User: The target is a putative transcriptional regulator from bacteria.

Target sequence: MKTEYVSQLFGTLSSPVRLQIFQALSAQGSKGMIAGDLAKQLNIAPNNLSFHLKTLTLAGLIHSRQAGRFVHYYANLALMVELVAFLTTNCCKESDDPNCKFCG

Starting binder: SEEIKIIRKLFRSIKKEVKDEWDEEKITKIVLRMAEEFKKENGVGEPGSPFGSPGMADLFDFIIKTFLPIILKEKRAQNS

Every structure and binding outcome here is a computed prediction rather than a measurement. How does the binder fare with F11->S/I63->L?

Model: This variant is strongly disfavored by the calculation. In the starting binder, F11 rests against target L87 and T88, and I63 against target F10 and L87. The variant cannot be placed reliably, so its contacts are unknown. Trading an aromatic ring for a small polar serine plausibly removes hydrophobic contact, though neither mutation is isolated. The starting binder remains the template, the best design so far.

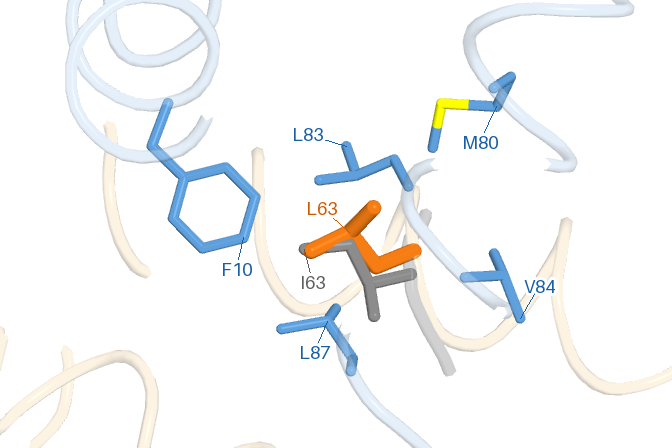
Binder I63->L near target F10, M80, L83, V84 and L87, with the old side chain gray, the new one orange and target residues blue. These views use one predicted model apiece and draw its polar contacts as dashes; a bond that most other predictions lack is treated as absent in the text.

User: What about I4->Y/I63->W?

Model: It ranks far worse, again without a dependable binding position. Binder I4, on helix 1, normally meets target V6, S7 and F86, while I63 reaches the target from helix 3. One or both aromatic replacements may be too bulky.

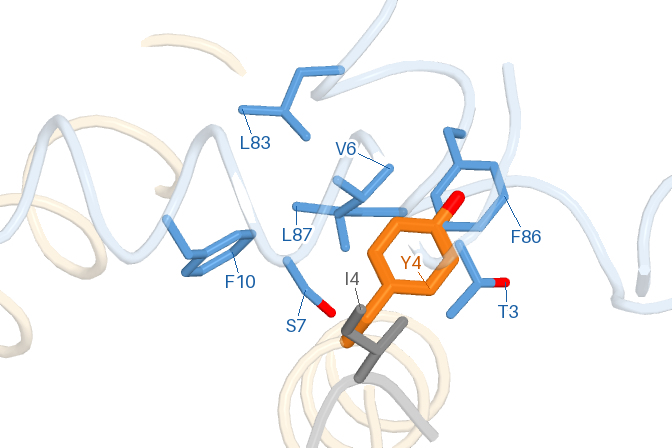
I4->Y, laid onto the template's pose, near target V6, S7, F10 and F86.

User: And K15->L/T66->A?

Model: The pair is predicted to weaken binding greatly. Binder K15 hydrogen-bonds to the backbone of target T88, whereas leucine only lies against that residue. Shortening binder T66 to alanine nearly removes its contact with target V84. Binder I4 gains target F10, but M56 loses it, and I63 loses target L87.

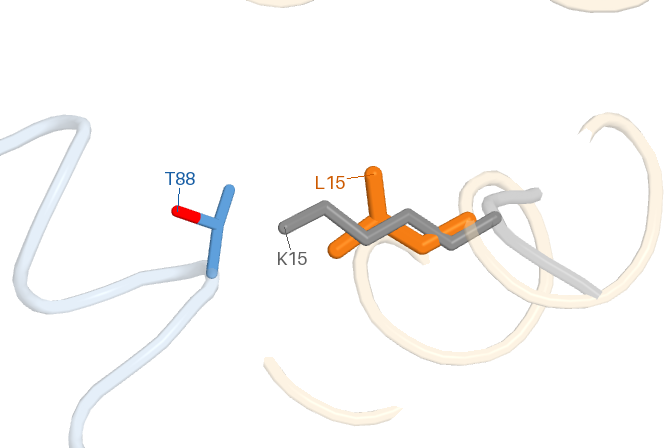
K15->L beside target T88.

User: What does R12->H do?

Model: It ranks better and becomes the template. On binder helix 1, arginine's salt bridge with target E94 gives way to a hydrogen bond from histidine to target N90. A shorter polar side chain may suit this target loop better than a long, flexible one.

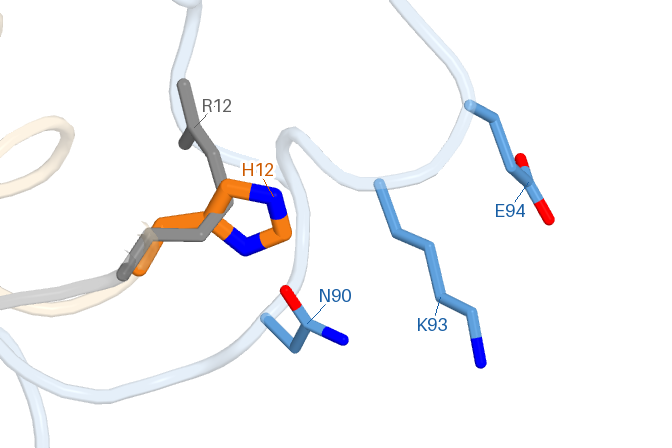
R12->H near target N90, K93 and E94.

User: How does D58->M compare?

Model: The calculation disfavors it. Binder D58, on helix 3, only grazes target L19. Methionine lies against target P16 and L19, and binder F62 also reaches L19. However, binder P54 loses target P16, and H12 loses its bond to target N90. The new hydrophobic contact may come at the expense of existing ones.

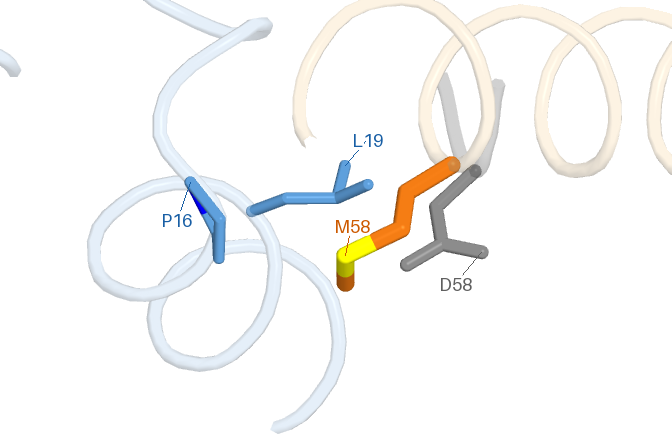
D58->M beside target P16 and L19.

User: And D58->M/I63->L?

Model: This ranks worse than the template. Binder M58 again meets target P16 and L19, and L63 keeps isoleucine's partners, target F10 and L87. The losses at binder P54 and H12 recur, and binder L59 also parts from target L19.

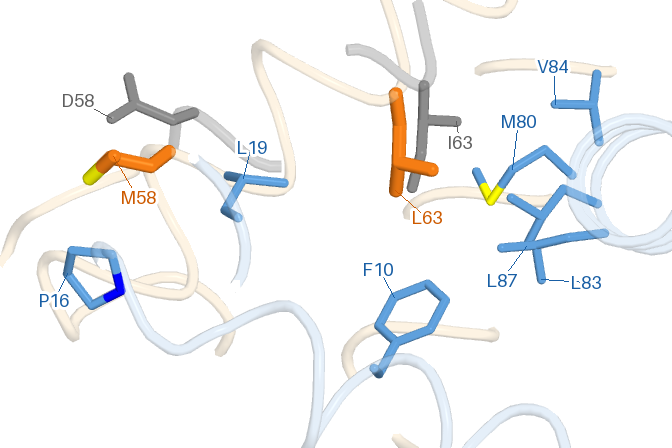
D58->M/I63->L with target F10, P16, L19 and L87.

User: What happens with F67->I?

Model: It is predicted to weaken binding. Either side chain on helix 3 contacts target V84 and T88, but binder I7, F62 and T66 lose target L87, M80 and V84, respectively. Despite gains at binder I4 and S53, the smaller, branched residue may seat the helices less well.

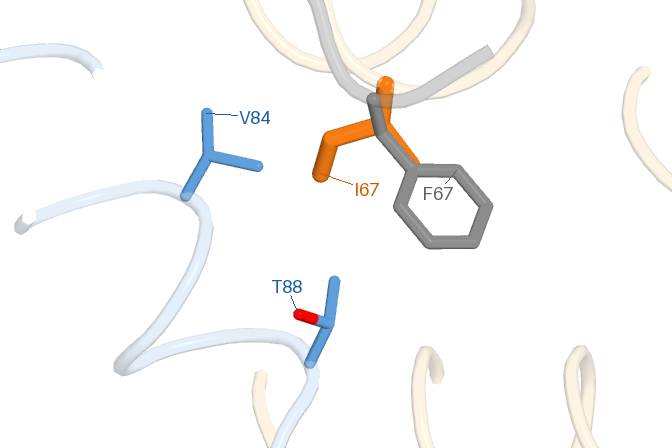
F67->I beside target V84 and T88.

User: What about K15->L/K19->R?

Model: This variant is favored by the calculation, and both mutations join the template. Binder L15 lies against target T88 in place of lysine's backbone hydrogen bond. Binder R19 brushes target F102, where K19 has no steady partner. Binder H12 shifts its hydrogen bond from target N90 to the T89 backbone and meets T88, while binder I4 gains target F86.

Neither mutation can take sole credit, but leucine is evidently tolerated here, which suggests that T66->A is the liability in K15->L/T66->A.

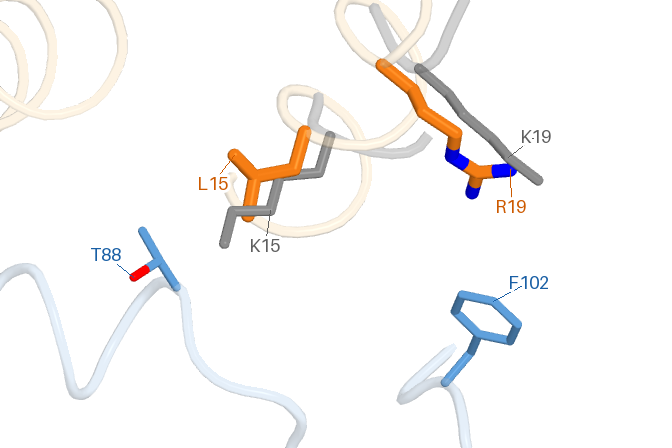
K15->L/K19->R with target T88 and F102.

User: How about H12->F/F67->M?

Model: It ranks far worse. Binder H12 nestles against target T88, T89 and N90 and hydrogen-bonds to the T89 backbone. Phenylalanine's ring cannot make that bond and lies against target E94 instead. Binder M67 keeps target V84 and T88, while I63 loses target L83. Losing the polar anchor is a plausible cause, though the missing ring at binder position 67 may also matter.

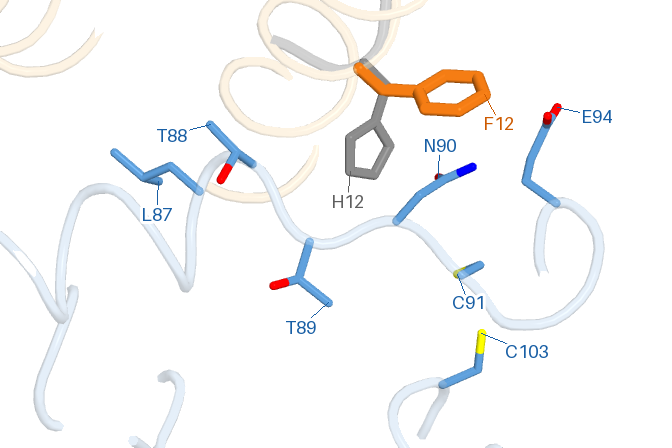
H12->F near target T88, T89, N90 and E94.

User: What does S53->T do?

Model: Binding is predicted to weaken. In the binder loop before helix 3, serine just skims target S14, and threonine makes fuller contact. Elsewhere, binder H12 loses its bond to the target T89 backbone. The added methyl group may nudge the binder, but the local contact alone does not explain the result.

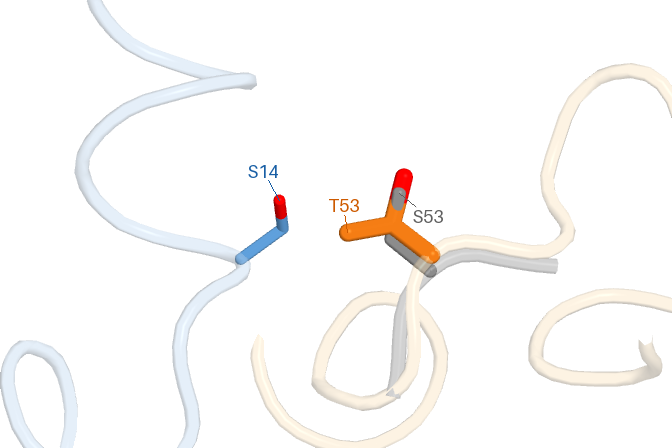
S53->T beside target S14.

User: And I7->K?

Model: The calculation strongly disfavors it and finds no reliable placement. Binder I7, on helix 1, sits against target F10 and L87. Lysine would bring a charge onto this hydrophobic patch, where shedding its surrounding water is probably costly.

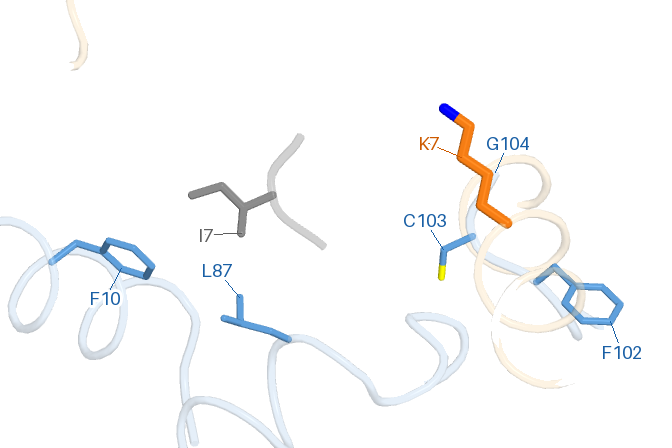
I7->K, laid onto the template's pose, near target F10 and L87.

User: How does R8->L/K9->Q fare?

Model: It ranks far worse, with no trustworthy model of the complex. Binder R8 hydrogen-bonds to the backbone of target F86 and T89 and lies along F86 and L87. Leucine's side chain cannot supply those bonds. Binder K9 has no steady target contact, so losing the arginine is the likelier cause, though it is not isolated.

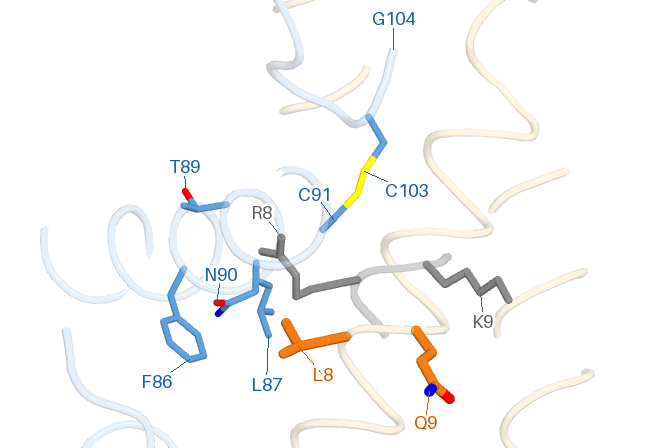
R8->L/K9->Q near target F86, L87 and T89.

User: What about V18->I/T66->L?

Model: The pair is predicted to strengthen binding, and both mutations enter the template. Binder T66 contacts target V84, whereas leucine reaches target M80, a good chemical match for a larger nonpolar side chain. That may outweigh binder I63 losing target L83. Binder position 18 has no steady target contact before or after, but an indirect contribution remains possible.

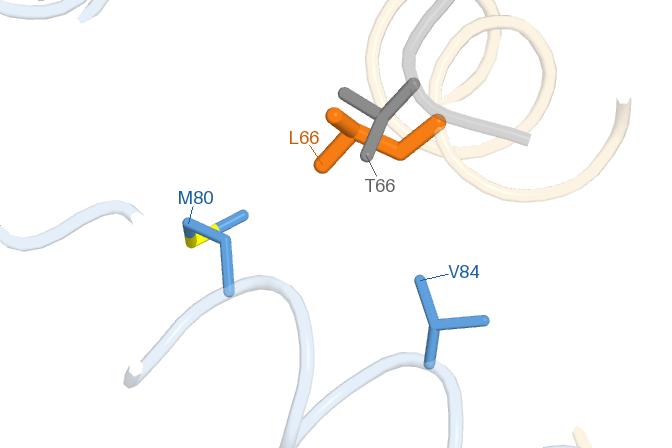
T66->L beside target M80 and V84.

User: And D58->M/I70->Q?

Model: This variant ranks worse. Binder M58 meets target P16 and L19, and Q70 retains isoleucine's contact with target V84, while binder I4 loses target S7. A polar amide is probably a poorer partner for valine, but either mutation could be responsible.

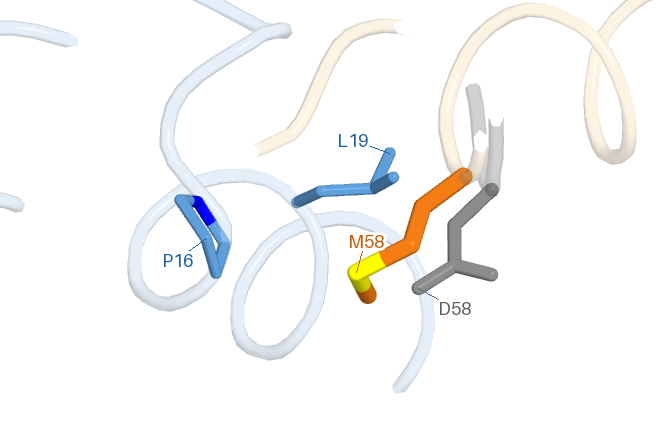
D58->M with target P16 and L19.

User: What does D58->M do alone on this template?

Model: It is disfavored here too. Methionine again reaches target P16 and L19, but binder P54 loses P16, and binder G55 loses its backbone hydrogen bond with target S14. It may disturb the neighboring binder loop, although the losses differ among the variants carrying it.

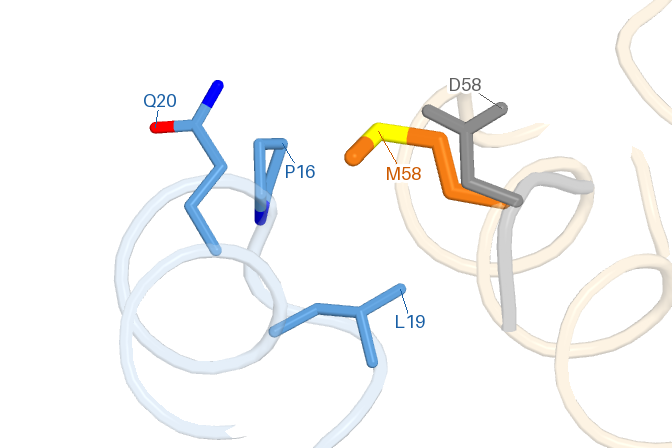
D58->M near target P16, L19 and Q20.

User: How about K5->R?

Model: The ranking is essentially unchanged, so the template keeps K5. Neither side chain at this helix 1 position holds a steady target contact, and both are positively charged.

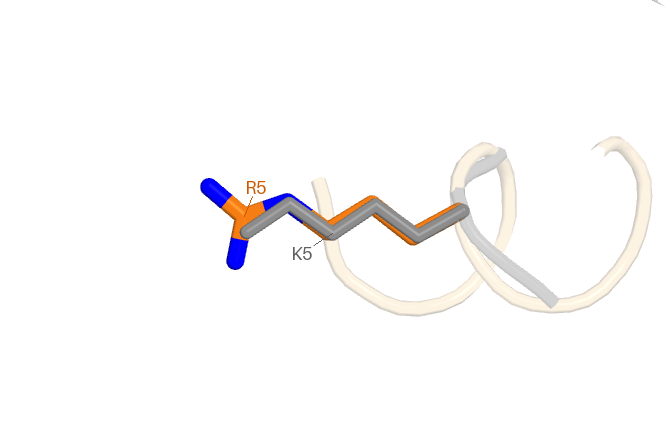
K5->R, with no target residue close enough to be drawn.

User: And D58->M/I63->L on the current template?

Model: It is predicted to weaken binding greatly. Binder M58 meets target P16 and L19, and L63 adds target L87 while keeping F10. Meanwhile, binder I4 loses target T3, P54 loses target P16, and H12 loses a bond to the target L87 backbone. The local gains apparently fail to offset losses across the interface.

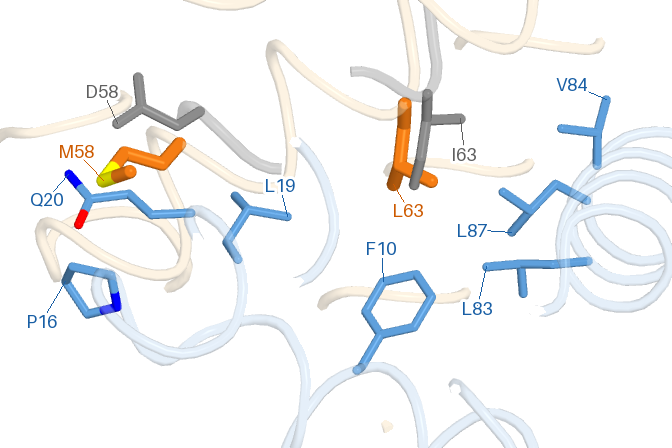
D58->M/I63->L near target F10, P16, L19 and L87.

User: What happens with I63->L/I70->Q?

Model: The calculation disfavors it. Binder L63 keeps target F10 and adds L83, but Q70 only grazes target V81 and V84, whereas I70 sits against V84. A new salt bridge from binder R19 to target D97 and a contact from binder K75 to target F102 seem not to compensate. Reduced hydrophobic contact at position 70 is one possible cause.

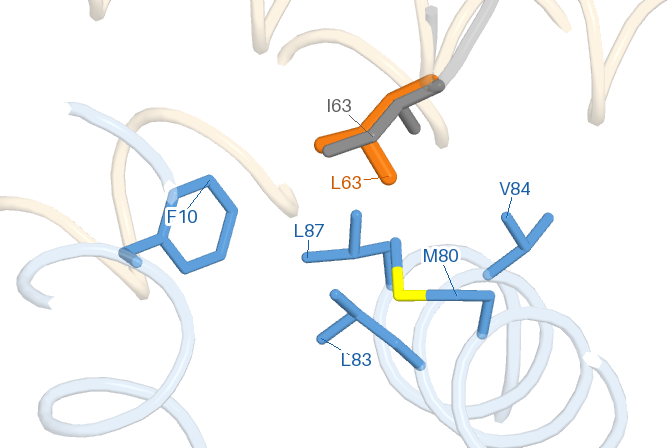
I63->L near target F10, L83 and L87.

User: And H12->K/D58->A?

Model: It ranks far worse. In the template, H12 hydrogen-bonds to the backbone of target L87 and T89 and rests against T88 and C91. Lysine makes only glancing contact with target C91 and E94. Binder A58, like aspartate, hardly reaches target L19, and binder I4 loses target S7. The contacts point to the loss of histidine, without ruling out the alanine.

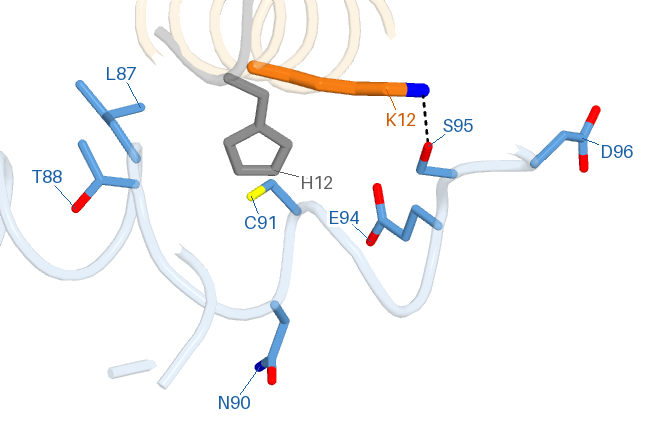
H12->K near target L87, T88, C91 and E94.

User: Which design is best overall?

Model: The template carrying R12->H/K15->L/V18->I/K19->R/T66->L. It ranks far better than the starting binder, and its interface is predicted with confidence.

Final binder: SEEIKIIRKLFHSILKEIRDEWDEEKITKIVLRMAEEFKKENGVGEPGSPFGSPGMADLFDFIIKLFLPIILKEKRAQNS

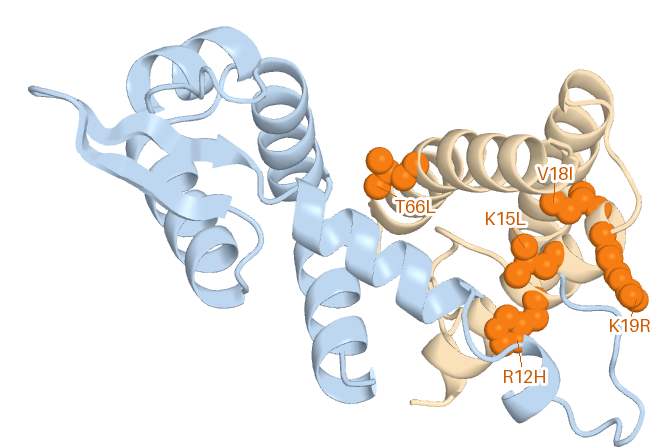
The final complex, with the target pale blue, the binder pale orange and side chains that differ from the start as orange spheres.

User: What does this target want from a binder?

Model: The predictions favor a hydrophobic face with polar anchors at its edges. On binder helix 1, nonpolar I4, I7, F11 and L15 cover target V6, F10, F86, L87 and T88. On helix 3, M56, L59 and I63 gather around target F10, F62 and L66 meet target M80, and F67 and I70 cover target V84. An aromatic ring is preferred over isoleucine at 67. The leucines at 15 and 66 are favored alongside R19 and I18, respectively, so their individual worth is uncertain.

The favored anchors are binder R8 and H12, whose side chains hydrogen-bond to the target backbone at F86, L87 and T89, and binder G55, whose backbone bonds to target S14.

The predictions argue against lysine at binder position 7, threonine at 53 and methionine at 58, even though the last two add local contact. Less certainly, because the evidence comes from paired mutations, they discourage replacing binder R8, H12 or I63, enlarging I4, shrinking the side chains at 11 or 66, and making I70 polar.